Engineer: A protein surface mixes charged groups that prefer water with nonpolar patches that favor burial. How does a nanobody cover one kind without stranding the other? Our target is 5-carboxymethyl-2-hydroxymuconate isomerase from Woeseiaceae.

The target sequence is: MRRAMPHQIIEYSENLESMLDTKRLIDGMHKAAAETDGLPLGGLRTRVAVRSHYEIADQSPDNAFVHLILKLGHGRTDEVKQGFGDRLFPILCELLAPVSAVHPIAISFEIQEIHPKLTWKQSNLREHMTKRNEQE

The starting nanobody is: QVQLQESGGGLVQPGGSLRLSCAASGFDINDNFMYWVRQAPEKGLEWVSTISLFVNTTYYKDSVKGRFTVSRDNAKNTLYLQMNSLKPEDAAQYYCATFTLHGREYKYYRGQGTQVTVSS

This is the structural model for those sequences.
Amino acid sequence: MRRAMPHQIIEYSENLESMLDTKRLIDGMHKAAAETDGLPLGGLRTRVAVRSHYEIADQSPDNAFVHLILKLGHGRTDEVKQGFGDRLFPILCELLAPVSAVHPIAISFEIQEIHPKLTWKQSNLREHMTKRNEQE
Amino acid sequence: QVQLQESGGGLVQPGGSLRLSCAASGFDINDNFMYWVRQAPEKGLEWVSTISLFVNTTYYKDSVKGRFTVSRDNAKNTLYLQMNSLKPEDAAQYYCATFTLHGREYKYYRGQGTQVTVSS
């Protein structure tokens, strides 16, 4: 499905492991995306990949990075996608403010689209979500 | 022009309380996330707490969690830091700060600070 399965893929440099709360970052970004019109919760996945091998700018070992990719289904206009970025990027920066206030860091965000035809999926997440809501 | 002005610092005994204020002008605090940082003599800046704009929550450095509370008063465009059970290690110059978006780059703003001294 062209609008299914928004992925939030976060990678960051390993030198941040002692400086940030990874669960808070994942939970904050997941909530932000879940509350965004046009990003369906049933397909939303948020994850972190920590990078142990990297060089940043002038290669000072203090330099850090965080990069977020929102990968989403094909078919939305650039204006709709701009809206996702305008919603999500400030929240990413906000969650990382504890680090950026005191430490050199590059924070970046981009949107990628899943190929309109070359995509395969099988998921029962929505079925289980519906069953849980009916048990309320 | 964005301006941040802290106040409410002073001398307090260990275990005491202070409430810091940060009056903002030139922007609406409801449109920006806000946070507190501090700097003790001969030490670097240290993050203390954040009040979220978008995720509707507050975050604290572990050593102050449960003792400090950040809040805002939208009508007065003012950020607060309630500090309870103060310890000697909390003594520092306290600053409120924000990042505001200019194009696709955030710009940092910080006040002049207010001094907190814990006597013992």
């Amino acid at each position: 499905m062209r609008r299914a399965m928004p992925h939030q893929i976060i990678e960051y440099s390993e030198n941040l492991e002692s400086m940030l709360d990874t669960k808070r970052l994942i939970d904050g970004m997941h909530k932000a995306a879940a509350e965004t019109d046009g990003l369906p919760l049933g397909g939303l996945r948020t994850r972190v990949a920590v990078r142990s091998h990297y060089e940043i700018a002038d290669q000072s070992p203090d330099n850090a990075f965080v990069h977020l990719i929102l990968k989403l289904g094909h078919g939305r206009t650039d204006e709709v996608k701009q809206g996702f970025g305008d919603r999500l990027f400030p929240i990413l920066c906000e969650l990382l403010a504890p680090v950026s206030a005191v430490h050199p860091i590059a924070i970046s965000f981009e949107i990628q689209e899943i190929h309109p035809k070359l995509t395969w999926k099988q998921s029962n997440l929505r079925e289980h979500m519906t069953k849980r809501n009916e048990q309320e | 022009q964005v301006q941040l002005q802290e106040s409410g610092g002073g001398l307090v005994q260990p275990g005491g309380s202070l409430r810091l204020s940060c009056a903002a002008s030139g922007f609406d605090i409801n449109d920006n996330f806000m946070y507190w940082v501090r700097q003790a003599p001969e030490k670097g800046l240290e993050w203390v707490s954040t009040i979220s704009l978008f995720v509707n929550t507050t975050y604290y450095k572990d050593s102050v969690k449960g003792r400090f509370t950040v809040s805002r008063d939208n009508a007065k465009n003012t950020l607060y830091l309630q500090m309870n059970s103060l310890k000697p290690e909390d003594a520092a110059q306290y600053y409120c700060a924000t990042f505001t978006l200019h194009g696709r780059e955030y710009k940092y703003y910080r006040g002049q600070g207010t001094q907190v001294t814990v006597s013992s």

Analyst: Every structure and effect on binding here is computed by a predictive model, not measured. Numbering runs sequentially along each chain, without an antibody scheme. The starting nanobody, our first working design, has no reliable placement on the target.

Engineer: What happens with L53A, F54Y and T58I in the binder's CDR2 loop, plus Y106F in CDR3?

Analyst: Predicted affinity is about the same, so the working design stays. The swaps shorten Leu53, add a hydroxyl at 54 and remove hydroxyls at 58 and 106, but the binder's placement remains uncertain.

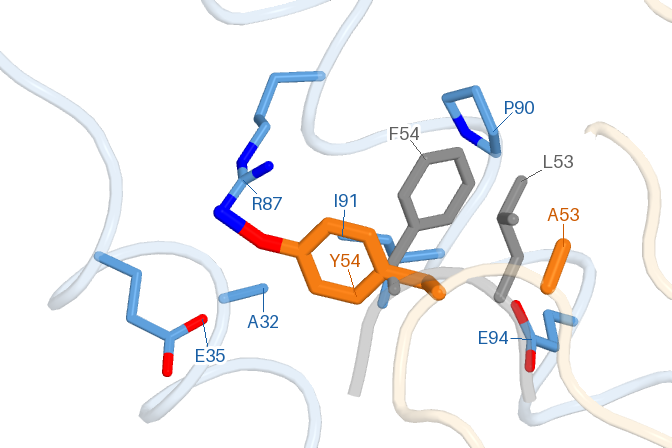
Binder swaps F54Y and L53A are shown with target Pro90, Ile91 and Glu94, with old side chains gray, new ones orange and target residues blue. In every panel, a dashed line is a polar contact in that particular model; a bond that most other predictions lack is treated as absent in the text.

Engineer: Suppose F54Y and Y106F come with F33W in CDR1 and S52A in CDR2.

Analyst: Predicted binding is weaker. This mutant enlarges the ring at 33 and removes the hydroxyl of Ser52, but it offers no dependable contacts to explain the loss.

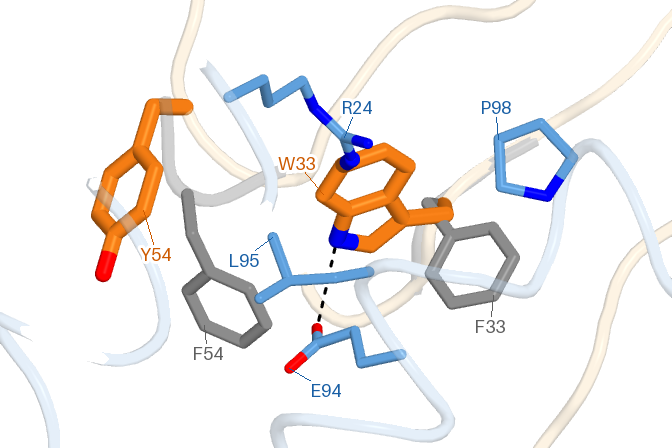
F33W and F54Y appear with target Arg24, Glu94, Leu95 and Pro98, the old binder laid onto the new pose.

Engineer: And L53A, F54Y and Y106F with F99D in CDR3?

Analyst: That combination is expected to hurt. Aspartate replaces an aromatic ring with a charge that is costly to bury, though whether it is buried here is unknown.

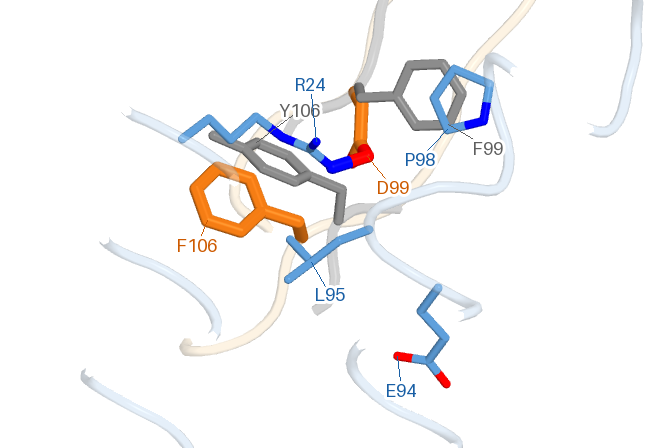
Y106F and F99D appear with target Arg24, Glu94, Leu95 and Pro98, the old binder overlaid on the new pose.

Engineer: What about just F33L and F54L?

Analyst: Predicted affinity falls. Both binder positions stay hydrophobic but lose their flat rings. Shape might matter, but neither design is placed well enough to tell.

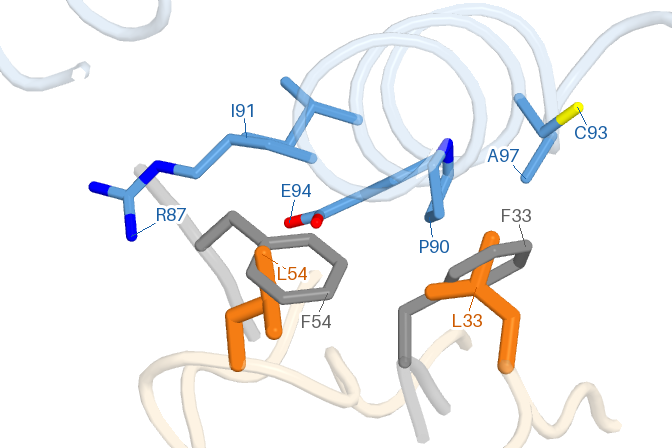
F33L and F54L are shown with target Pro90, Ile91, Cys93 and Glu94.

Engineer: How does F33N fare alongside T50R, L53S and F54D in CDR2?

Analyst: The modelled interface deteriorates. Three hydrophobic side chains become polar or charged, and Thr50 gives way to a long cation. Losing nonpolar surface is a possible cause, with no trustworthy geometry to confirm it.

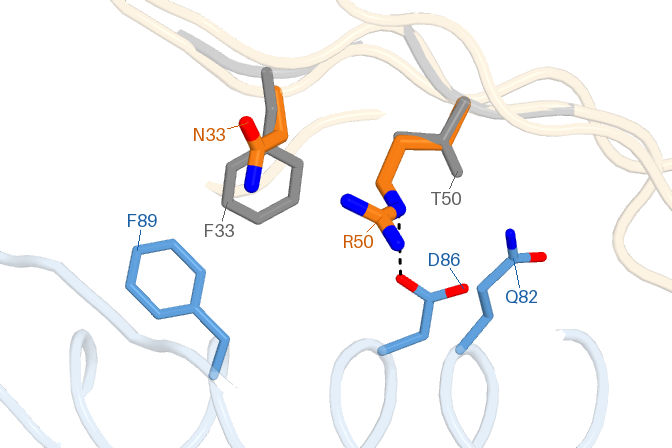
F33N and T50R appear with target Gln82, Asp86 and Phe89, the old binder superposed on the new pose.

Engineer: Take L53K and F54P in CDR2, with R104L and Y106F in CDR3.

Analyst: This mutant has weaker predicted binding. A positive charge moves from CDR3 to CDR2, and proline restricts the backbone at 54. The docking stays unresolved, and no single swap can be blamed.

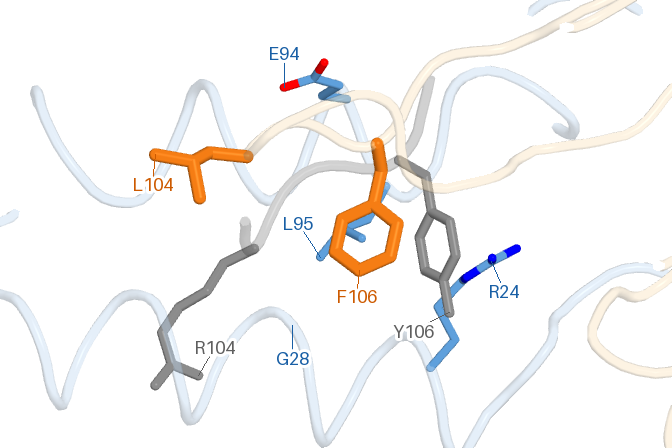
Y106F and R104L appear with target Arg24, Gly28, Glu94 and Leu95, the old binder laid onto the new pose.

Engineer: What if R104L is paired with F33R?

Analyst: The pair is expected to hurt. Net charge is preserved, with arginine now in CDR1 at the expense of a ring. There are no reliable contacts to interpret.

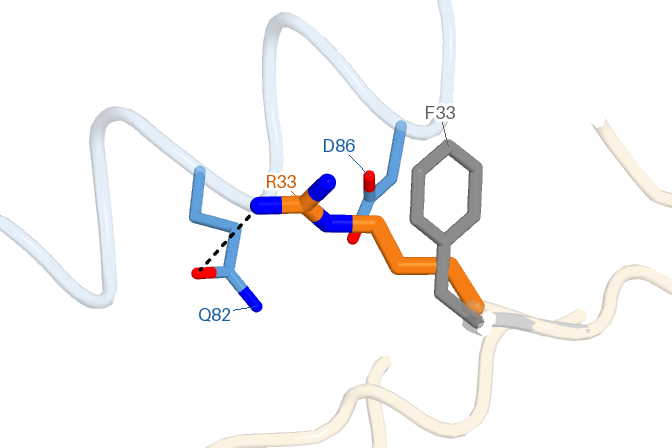
F33R appears with target Gln82 and Asp86, the old binder overlaid on the new pose.

Engineer: How about F33M, T50W, S52R and F99S, across all three loops?

Analyst: Predicted affinity falls here too. Two small CDR2 residues become bulky while the other loops each lose a phenylalanine. The unsettled placement leaves the cause open.

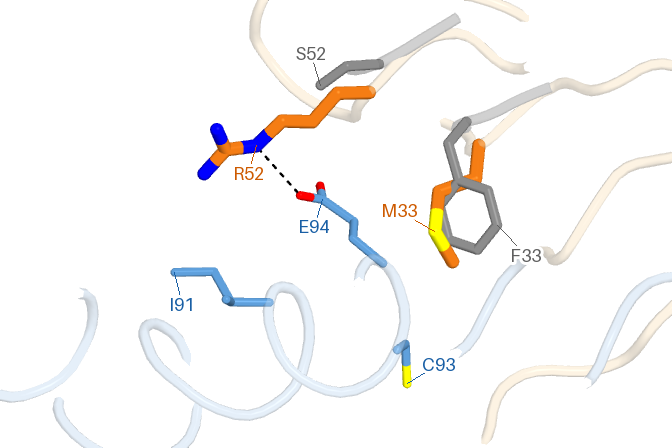
F33M and S52R appear with target Ile91, Cys93 and Glu94, the old binder superposed on the new pose.

Engineer: What do Y35K in CDR1 and Y59W in CDR2 do?

Analyst: With those, the modelled interface deteriorates. One tyrosine becomes a flexible cation and the other a larger ring, but neither has an identifiable partner on the target.

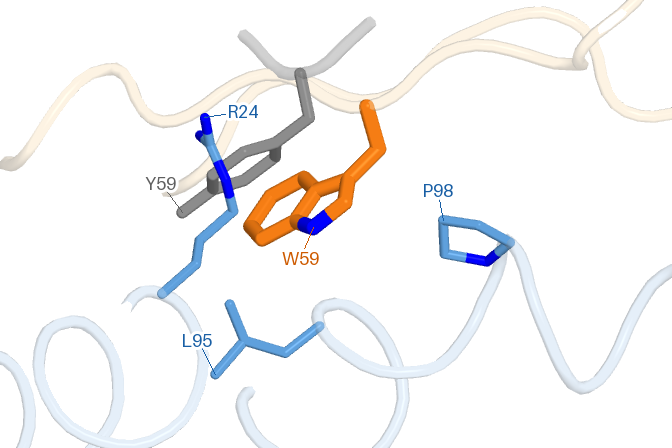
Y59W is shown with target Arg24, Leu95 and Pro98.

Engineer: And S52T together with R104G?

Analyst: Binding is predicted to be weaker. Threonine adds a methyl group to CDR2, while glycine removes a charge from CDR3 and may loosen that loop. The structures are too uncertain to say which matters.

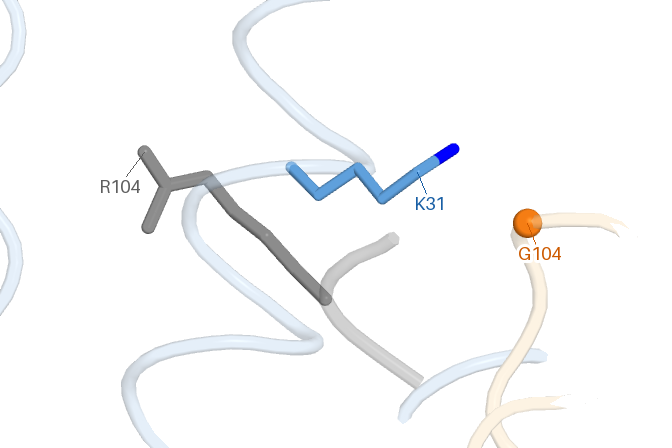
R104G appears with target Lys31, the old binder laid onto the new pose.

Engineer: Consider L53S, F54W, V55P and Y59V, all in CDR2.

Analyst: They are expected to hurt, so the starting sequence remains the working design. They redistribute the loop's bulk and constrain its backbone, without yielding a credible binding arrangement to examine.

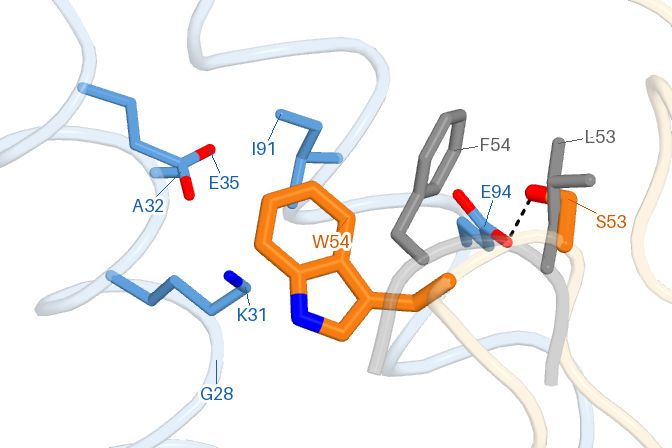
F54W and L53S appear with target Lys31, Glu35, Ile91 and Glu94, the old binder overlaid on the new pose.

Engineer: What comes of L53V with F54Y?

Analyst: Predicted affinity rises, and this mutant becomes the working design. The previously unplaced binder now settles against a target helix. Its Val53 makes a backbone hydrogen bond with target Glu94, and its Tyr54 rests on target Pro90 and Ile91, whose nonpolar surfaces suit a ring.

Valine branches close to the backbone and may help shape the loop. Still, neither swap is isolated, and F54Y appears in earlier mutants that bring no gain, so its context seems to matter.

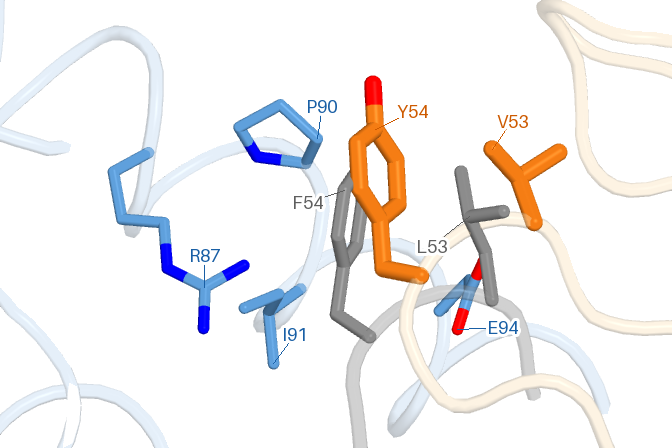
F54Y and L53V are shown with target Arg87, Pro90, Ile91 and Glu94.

Engineer: From that design, what do Y35K and Y54W give?

Analyst: The modelled interface deteriorates sharply, and neither swap is kept. Beforehand, binder Tyr35 lies against target Ala101, and binder Tyr54 against target Pro90 and Ile91. Afterward, the binder has no dependable placement.

Lysine may be a poor partner for alanine's methyl group, and tryptophan may not fit where tyrosine does. Lys35 and Trp54 each occur in an earlier unfavorable mutant too, but never alone, so either or both could be responsible.

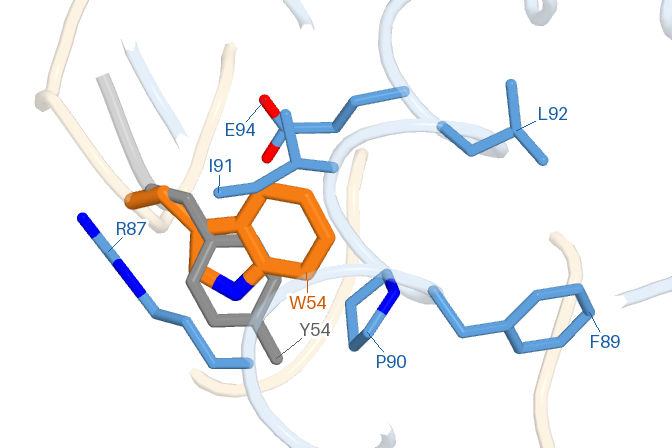
Y54W appears with target Arg87, Pro90, Ile91 and Glu94, the mutant laid onto the earlier design's pose.

Engineer: What about S52A and V55L, on either side of Val53 and Tyr54?

Analyst: Predicted binding is much stronger, and both swaps join the working design. Binder Ser52 gives up a hydrogen bond to target Glu94, and Ala52 sits against that residue instead. Where binder Val55 only grazes Glu94, Leu55 nestles against target Ile91, Glu94 and Leu95 and makes a backbone hydrogen bond with Glu94.

The longer leucine plausibly reaches a hydrophobic patch that valine cannot, outweighing the lost serine bond. Alanine may also let the loop sit more snugly, so the credit belongs to the pair.

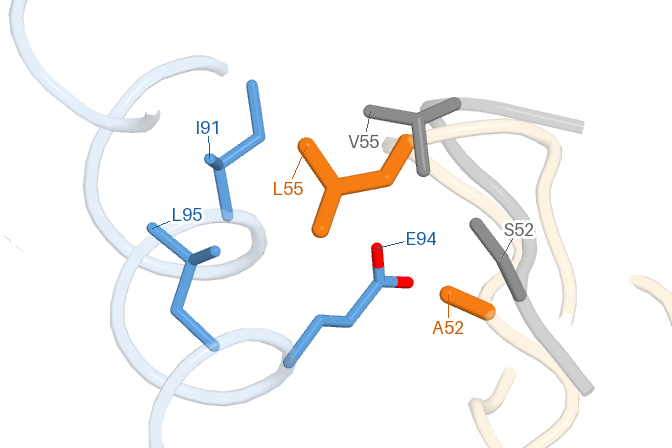
V55L and S52A are shown with target Ile91, Glu94 and Leu95.

Engineer: And N30K and F33W in CDR1, with F99N and L101M in CDR3?

Analyst: The modelled interface improves, and all four are carried forward. Binder Phe33 touches target Cys93, Glu94 and Ala97, whereas Trp33 covers Pro90, Cys93 and Glu94. Binder Tyr35 now picks up target Ala97. The contact between binder Phe99 and target Ser100 disappears, and Asn99 finds no lasting partner. Binder positions 30 and 101 have no consistent contact before or after.

A better fit of the CDR1 rings along the helix is a reasonable inference, though the other swaps could act indirectly. F33W also belongs to an earlier mutant with weaker predicted binding, so it is no guarantee of a gain.

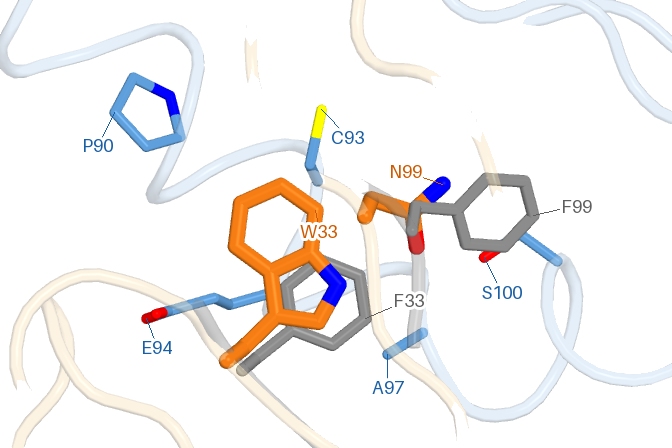
F33W and F99N are shown with target Pro90, Cys93, Glu94, Ala97 and Ser100.

Engineer: Which design comes out best overall?

Analyst: That mutant, which carries N30K, F33W, S52A, L53V, F54Y, V55L, F99N and L101M. Its predicted binding is far stronger than the starting nanobody's, and its interface is modelled with confidence.

Its sequence is: QVQLQESGGGLVQPGGSLRLSCAASGFDIKDNWMYWVRQAPEKGLEWVSTIAVYLNTTYYKDSVKGRFTVSRDNAKNTLYLQMNSLKPEDAAQYYCATNTMHGREYKYYRGQGTQVTVSS

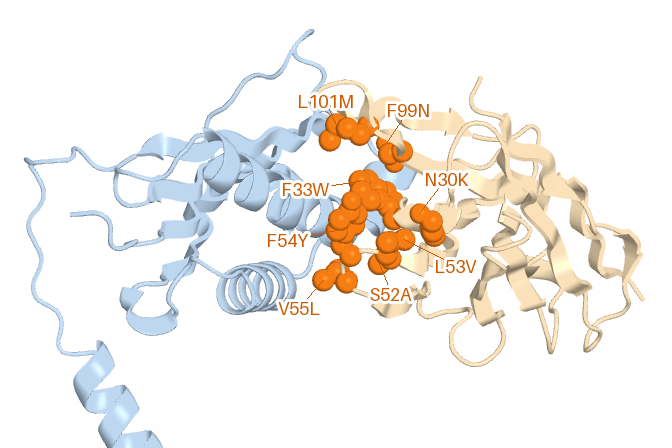
The whole final complex shows the target in pale blue and the binder in pale orange, with side chains that differ from the start as orange spheres.

Engineer: So what does this target want from a binder?

Analyst: The predictions favor nonpolar cover for the helical surface around target Glu94, with backbone hydrogen bonds linking that residue to binder positions 53, 54 and 55. In CDR2, that means a small alanine at 52, a compact valine at 53, tyrosine at 54 over target Pro90 and Ile91, and leucine at 55 reaching target Ile91 and Leu95. In CDR1 it means aromatic rings, with Trp33 over target Pro90, Cys93 and Glu94, and Tyr35 over target Ala97 and Ala101.

Unchanged residues complete the interface. In the binder's framework, Leu45 meets target Val102, and Trp47 meets target Pro98 and Ala101. Binder Tyr106 lies against target Phe89 and Cys93. Hydrogen bonds join binder Tyr59 to target Arg24 and binder Arg104 to target Gln82, which suggests keeping polar groups there.

The predictions discourage combinations that put charge at binder positions 33, 35 or 54, remove or enlarge the ring at 54, or replace Tyr59 or Arg104. Those cautions all come from grouped swaps, mostly in designs with uncertain placement. The best supported pattern is a close-fitting CDR2 that bonds to target Glu94 and covers its hydrophobic neighbors, with aromatic side chains extending along the helix.